Nanobody design against the Kaistella carnis T9SS type A sorting domain-containing protein

The target was the T9SS type A sorting domain-containing protein from Kaistella carnis.

Target sequence: MQITQSVLAVSDSQKSQVSVYPNPTSDFIKIQNVKELQNVRIFDMSGKIVNETSSSHIDVRNLSAGQYILNIYSGNEVISRKFIKK

Starting nanobody, numbered sequentially along the chain: QVQLVESGGGLVQAGGSLRLSCAASGFTFIILEMAWYRQAPGKEREWVAAISSREGLTRYADSVKGRFTISRDNAKNTVYLQMNSLKPEDTAVYYCNVFELLPDGELRYYWGQGTQVTVSA

The two are predicted to dock like this:
């Protein structure tokens, strides 16, 4: 018997209001509606961490244009969001 | 198909140690991060530790920092949790968690079935 996988724990439904803006962006992103922000990791599409910070206001001017993934560590959960850098 | 196989749980006295393992397989693209969570009876599931796949960068919940160590074997997509100085408050089901980026840009989390850790006073 194979381990049956739950596909969705990337975003908790209780945290569905967590947002990242502006999207797309050129300069900065801001994380809104997150409680107890502990940490943020930003991954590029190759899976490389390109930024890690504890701030909800994040300078992204140095990122190449493309799609990125945020993992947002908030209290007892991790919430994932995507954004586009121009 | 994705498989997560957890092992290493058990009964231990306070002050003791356990080492959990989780072997992950069947992923189609990139594993971004591997992690451990736990859930005690009547409590919410809580994050314990995480390790990034490419860089091996670790993070820990404050309640376990200094006592638990997450590590991984890159070649086998296996993550470990070394638990030292165990306390009764660490009693919980421990779940392996893997975060995958799929080729089409979709993000998926996968959970194991959990392994019981019981720490007696």

All structures and binding effects were computed, and none was measured.

The first candidate was E33K/F99N, and the predicted binding call was a large loss. In the starting binder, Glu33 in CDR1 formed a salt bridge with target Arg41 and both hydrogen-bonded to and packed against target Tyr73. Phe99 in CDR3 lay against target Ile69, Asn71 and Ser80. The candidate could not be placed reliably. Lysine probably repelled the arginine, and asparagine offered less nonpolar surface, but the two effects could not be separated.

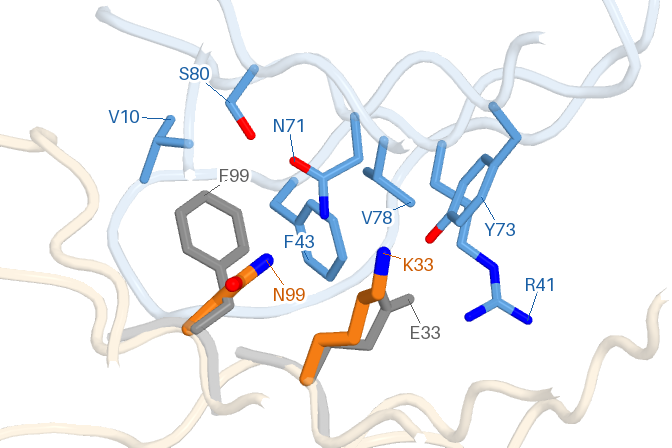
E33K/F99N laid onto the earlier pose near target Arg41, Asn71, Tyr73 and Ser80, with old side chains gray, new ones orange and target residues blue. Dashes in these pictures mark polar contacts in a single prediction; the text follows the consensus of the predictions, so the two can differ.

With E55L/L101I, the binder was expected to bind much less tightly than the incumbent, still the starting design. Glu55 in CDR2 had rested on target Ile49 and hydrogen-bonded to its backbone, while Leu101 in CDR3 packed against target Met45 and Ile69. No dependable pose emerged. A leucine side chain cannot make that hydrogen bond, and isoleucine branches closer to the backbone than leucine, so either edit may have contributed.

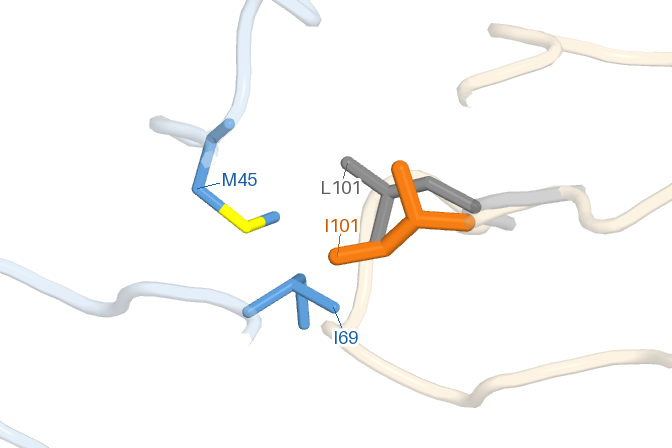
L101I beside target Met45 and Ile69.

The model indicated that L32Y greatly weakened the interface. Leu32 in CDR1 had sat against target Phe43 and Gly47, and the tyrosine version had no trustworthy pose. A rigid ring was plausibly too bulky for a spot so close to the target's backbone.

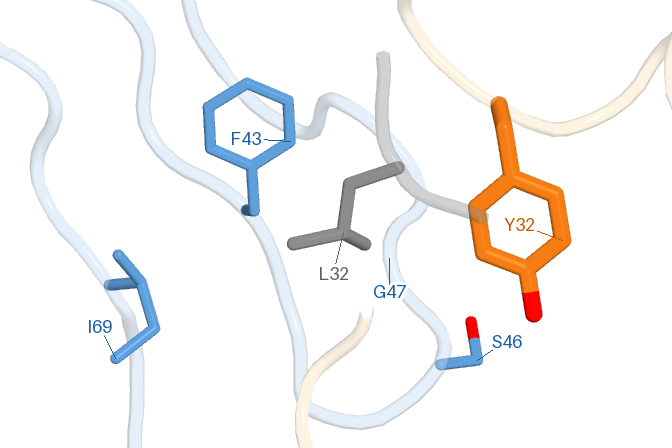
L32Y beside target Phe43, Ser46, Gly47 and Ile69.

For I30V, the predicted call was essentially no change, and the incumbent stayed. Ile30 in CDR1 had packed against target Ser46, whereas the shorter valine only grazed Ser46 and Gly47. Elsewhere, binder Trp47 picked up target Val78 and binder Tyr109 left target Val10. Close packing at position 30 appeared to matter little.

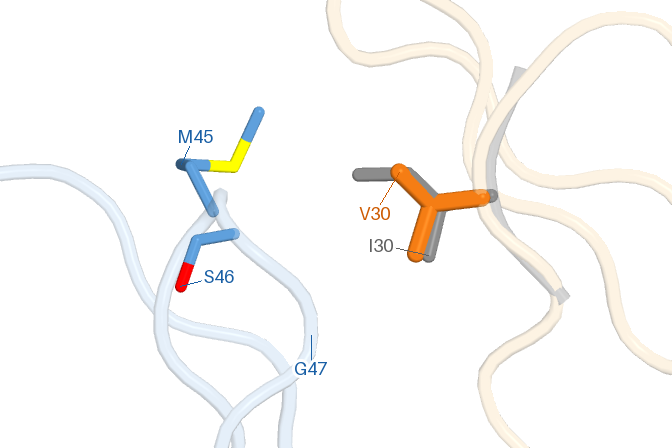
I30V beside target Met45, Ser46 and Gly47.

With S52G/L101I, the binder was expected to bind less tightly. Ser52 in CDR2 had touched target Ile49, and the candidate's placement was uncertain. Glycine removed that side chain and may have loosened the loop. The isoleucine could also have disturbed packing on target Met45 and Ile69, although L101I was never tested alone.

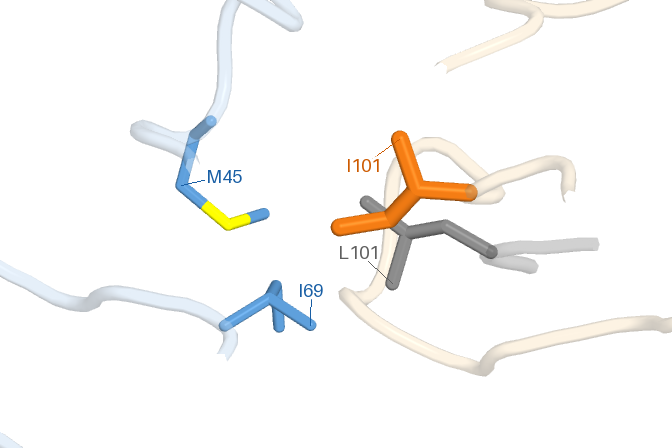
L101I beside target Met45 and Ile69.

According to the model, L107V left the interface about as strong as before, and it was not adopted. Leu107 in CDR3 had packed against target Ile69 and Lys82; valine kept Ile69 and traded Lys82 for Ser80. Binder Phe99 exchanged target Ile69 for Val78, binder Gly105 lost its backbone hydrogen bond to target Lys82, and binder Tyr109 left target Val10. The loop seemed able to repack around a smaller aliphatic residue.

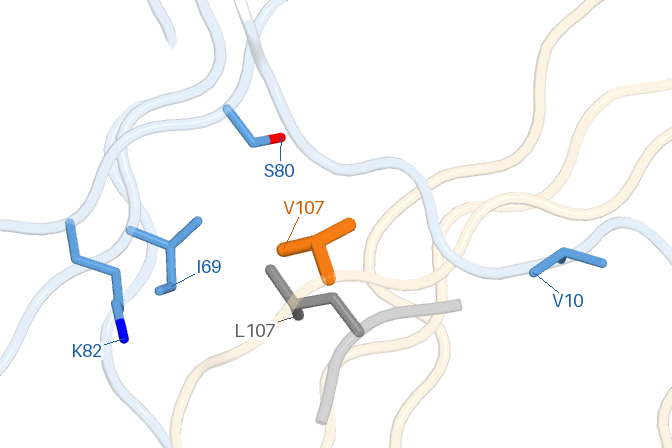
L107V beside target Val10, Ile69, Ser80 and Lys82.

The computed binding call for L32F was a loss. No reliable pose was found to replace the fit of binder Leu32 against target Phe43 and Gly47. Phenylalanine lacks tyrosine's hydroxyl and its predicted penalty was milder, but the two results together suggested that the ring itself fitted poorly.

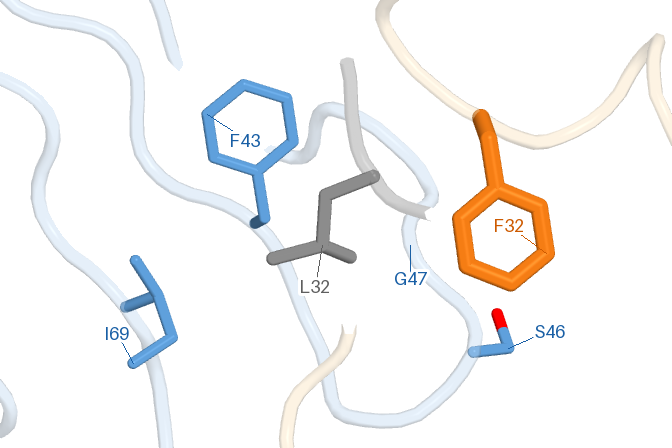
L32F beside target Phe43, Ser46, Gly47 and Ile69.

With E55Y, the binder was expected to bind far less tightly, and the model could not settle on a pose. As in E55L/L101I, the binder gave up the glutamate that hydrogen-bonded to the backbone of target Ile49. Tyrosine can form hydrogen bonds too, but probably not with the same reach and geometry.

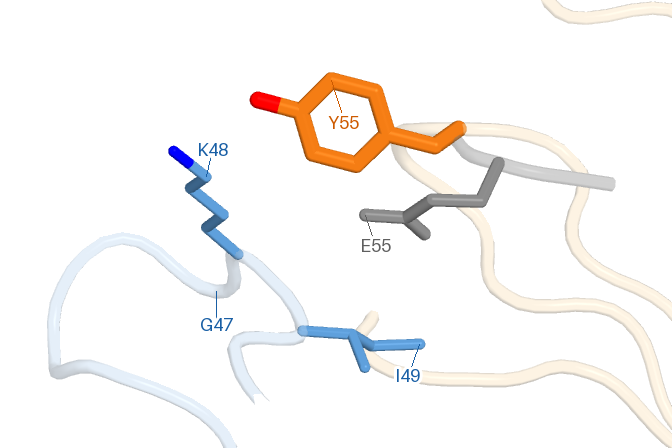
E55Y beside target Gly47, Lys48 and Ile49.

The model indicated that R54W weakened the interface. Arg54 in CDR2 had hydrogen-bonded to both the side chain and backbone of target Ser46 while lying along Gly47 and Lys48. The candidate's pose was uncertain. Tryptophan retained bulk but likely could not reproduce arginine's flexible reach and multiple donors at this target loop.

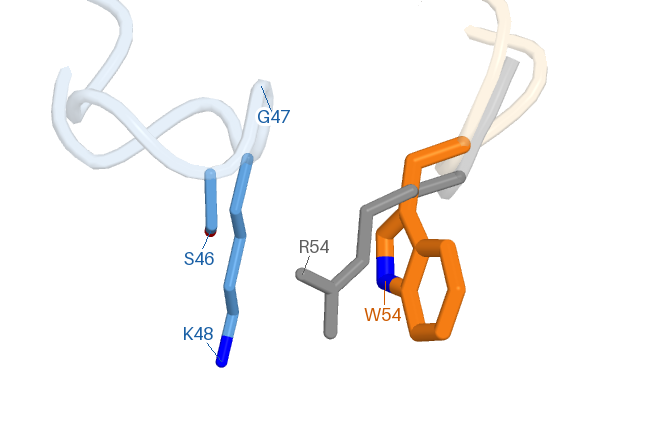
R54W beside target Ser46, Gly47 and Lys48.

For S53A, the predicted call was a gain, and this candidate became the incumbent. Neither serine nor alanine at this CDR2 position made steady contact with the target. Binder Leu32 gained packing on target Ile69 and binder Trp47 on target Val78, while binder Tyr109 lost target Val10. The benefit was presumably indirect, perhaps a small adjustment in how the loops sat.

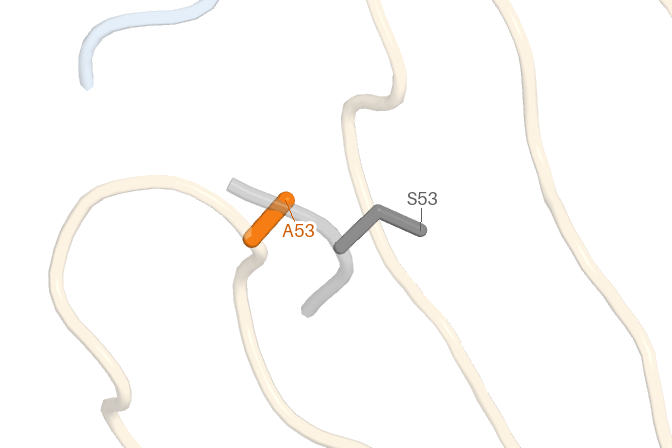
S53A, with no target residue near enough to be drawn.

With R54V added to the S53A incumbent, the binder was expected to bind less tightly. Valine only brushed target Gly47 and Lys48, and the arginine's hydrogen bonds to target Ser46 were gone. Both a large and a small hydrophobic replacement had now fallen short, which pointed to a need for a long hydrogen-bond donor.

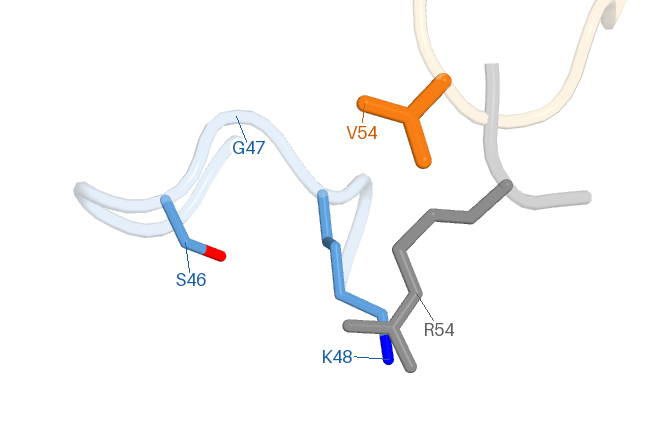
R54V beside target Ser46, Gly47 and Lys48.

In the model, L32I/G105D weakened the interface. Binder Ile32 kept leucine's contacts with target Phe43 and Ile69 but lost Gly47. In CDR3, Asp105 preserved glycine's backbone hydrogen bond to target Lys82 and added a hydrogen bond to target Gln67, and binder Leu57 gained packing on target Ile49. The contacts did not clearly explain the loss. A poorer fit at 32 or the cost of taking aspartate out of water could have been responsible.

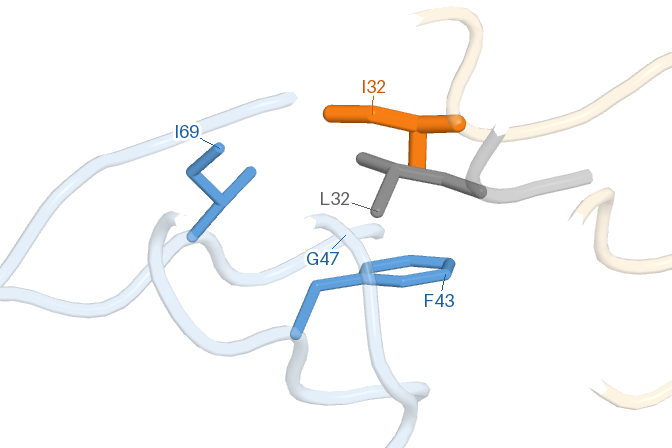
L32I beside target Phe43, Gly47 and Ile69.

The computed call for E33M was a large loss, with no dependable pose. In the incumbent, binder Glu33 paired with target Arg41, hydrogen-bonded to target Asn71 and Tyr73, and packed against the tyrosine. Methionine is similar in length but uncharged and a poor hydrogen-bond partner. Together with E33K/F99N, this suggested that the carboxylate anchored the interface.

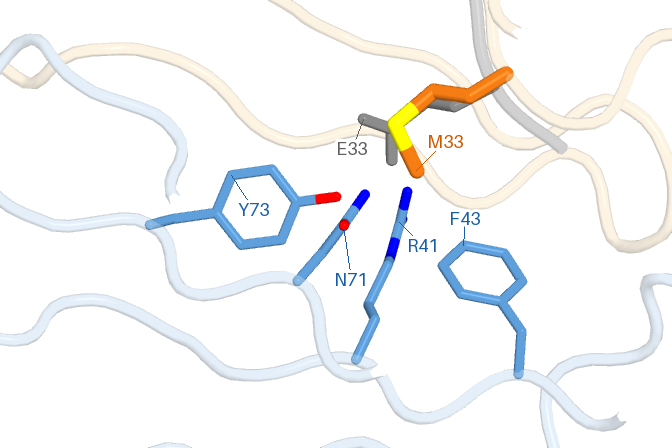
E33M laid onto the earlier pose near target Arg41, Phe43, Asn71 and Tyr73.

With F99L, the binder was expected to bind much more tightly, and the edit joined S53A in the incumbent. Binder Phe99 had packed against target Ile69, Asn71 and Ser80, yet leucine made only light contact with the last two. Binder Thr58 gained a backbone hydrogen bond to target Arg41 and binder Arg59 packed against that residue, while binder Gly105 lost its bond to target Lys82. Leucine's own contacts did not explain the gain; removing the ring may have let the binder settle closer to target Arg41.

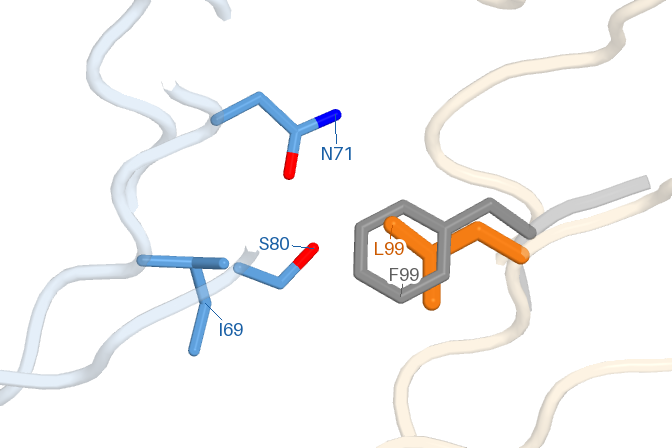
F99L beside target Ile69, Asn71 and Ser80.

The model indicated that G105K weakened the interface relative to S53A/F99L. Binder Gly105 now had a backbone hydrogen bond to target Gln67, which lysine exchanged for packing on target Met45. Binder Arg59 gained a salt bridge with target Glu52, but binder Thr58 lost its bond to target Arg41. The lost hydrogen bonds may have outweighed the additions, and a positive charge near target Lys82 may also have been unfavorable.

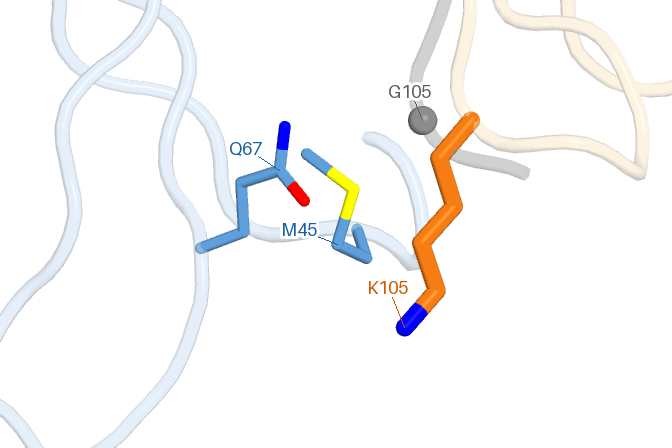
G105K beside target Met45 and Gln67, with the old binder laid onto the new pose.

For R54S/Y109F, the predicted call was a large loss. Binder Arg54 had hydrogen-bonded to target Ser46 and packed against Lys48, whereas serine bonded to the backbone of target Gly47. In CDR3, Tyr109 had come to hydrogen-bond with target Ser80; phenylalanine merely packed against Ser80 and Asp12. The pose shifted, with binder Glu44 bonding to target Asn76 and binder Glu55 and Leu57 packing on target Lys48 and Ile49, respectively. The loss fitted the earlier results at position 54, though the share of each edit was unknown.

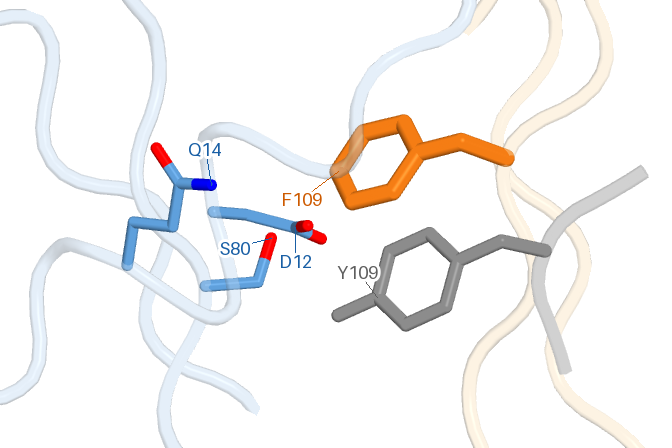
Y109F beside target Asp12, Gln14 and Ser80.

With G105W/Y109H, the binder was expected to bind more tightly, and both edits entered the incumbent. Where binder Gly105 had offered a backbone hydrogen bond to target Gln67, tryptophan packed against target Met45, Gln67, Lys82, Phe83 and Ile84. It also hydrogen-bonded to the backbone of target Tyr68 and, through its own backbone, to Lys82. Binder His109 lost tyrosine's bond to target Ser80 and had no steady contact, and binder Glu44 came near the like-charged target Asp12. The indole's broad, largely nonpolar contact was a plausible source of the gain, but neither edit was tested alone.

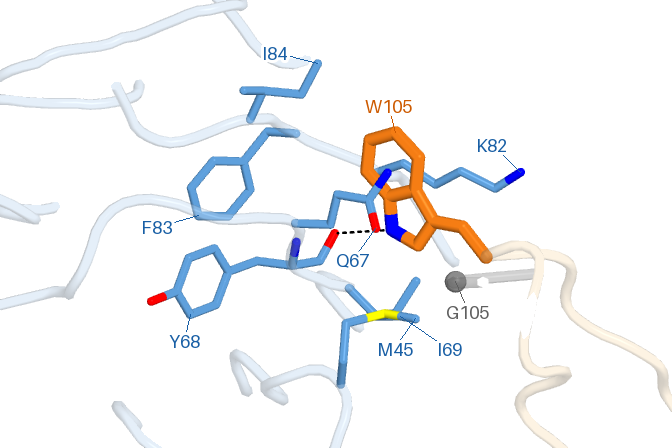
G105W beside target Met45, Gln67, Tyr68, Ile69, Lys82, Phe83 and Ile84.

The best design overall was S53A/F99L/G105W/Y109H. It had a confidently modelled interface and was predicted to bind far more tightly than the starting nanobody.

Final sequence: QVQLVESGGGLVQAGGSLRLSCAASGFTFIILEMAWYRQAPGKEREWVAAISAREGLTRYADSVKGRFTISRDNAKNTVYLQMNSLKPEDTAVYYCNVLELLPDWELRHYWGQGTQVTVSA

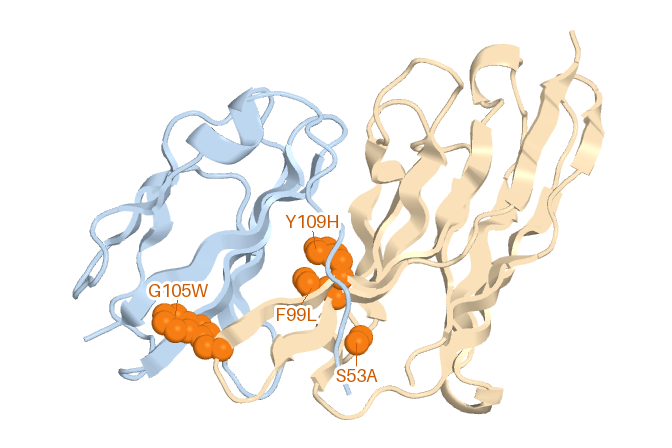
The whole final complex, with the target pale blue, the binder pale orange and side chains that differ from the start as orange spheres.

Against this target, the predictions favored keeping the binder's polar anchors: glutamate at 33 for target Arg41, Asn71 and Tyr73, arginine at 54 for the target's Ser46 loop, and glutamate at 55 for the backbone of target Ile49. They favored leucine at binder position 32 against target Phe43, Gly47 and Ile69, leucine over phenylalanine at 99, and alanine at 53, apparently for indirect reasons. Tryptophan at 105, tested only alongside His109, suited the surface between target Met45 and Ile84. Leucine at 101 remained the safer choice, while positions 30 and 107 tolerated valine. Binder Trp47 on target Tyr73 and Val78, binder residues 57 to 59 on target Arg41, and the salt bridge from binder Glu106 to target Lys82 also supported the modelled interface but were never varied. The predictions argued against aromatic rings at 32, removing the acid at 33 or 55, replacing the arginine at 54, and placing lysine, or possibly aspartate, at 105.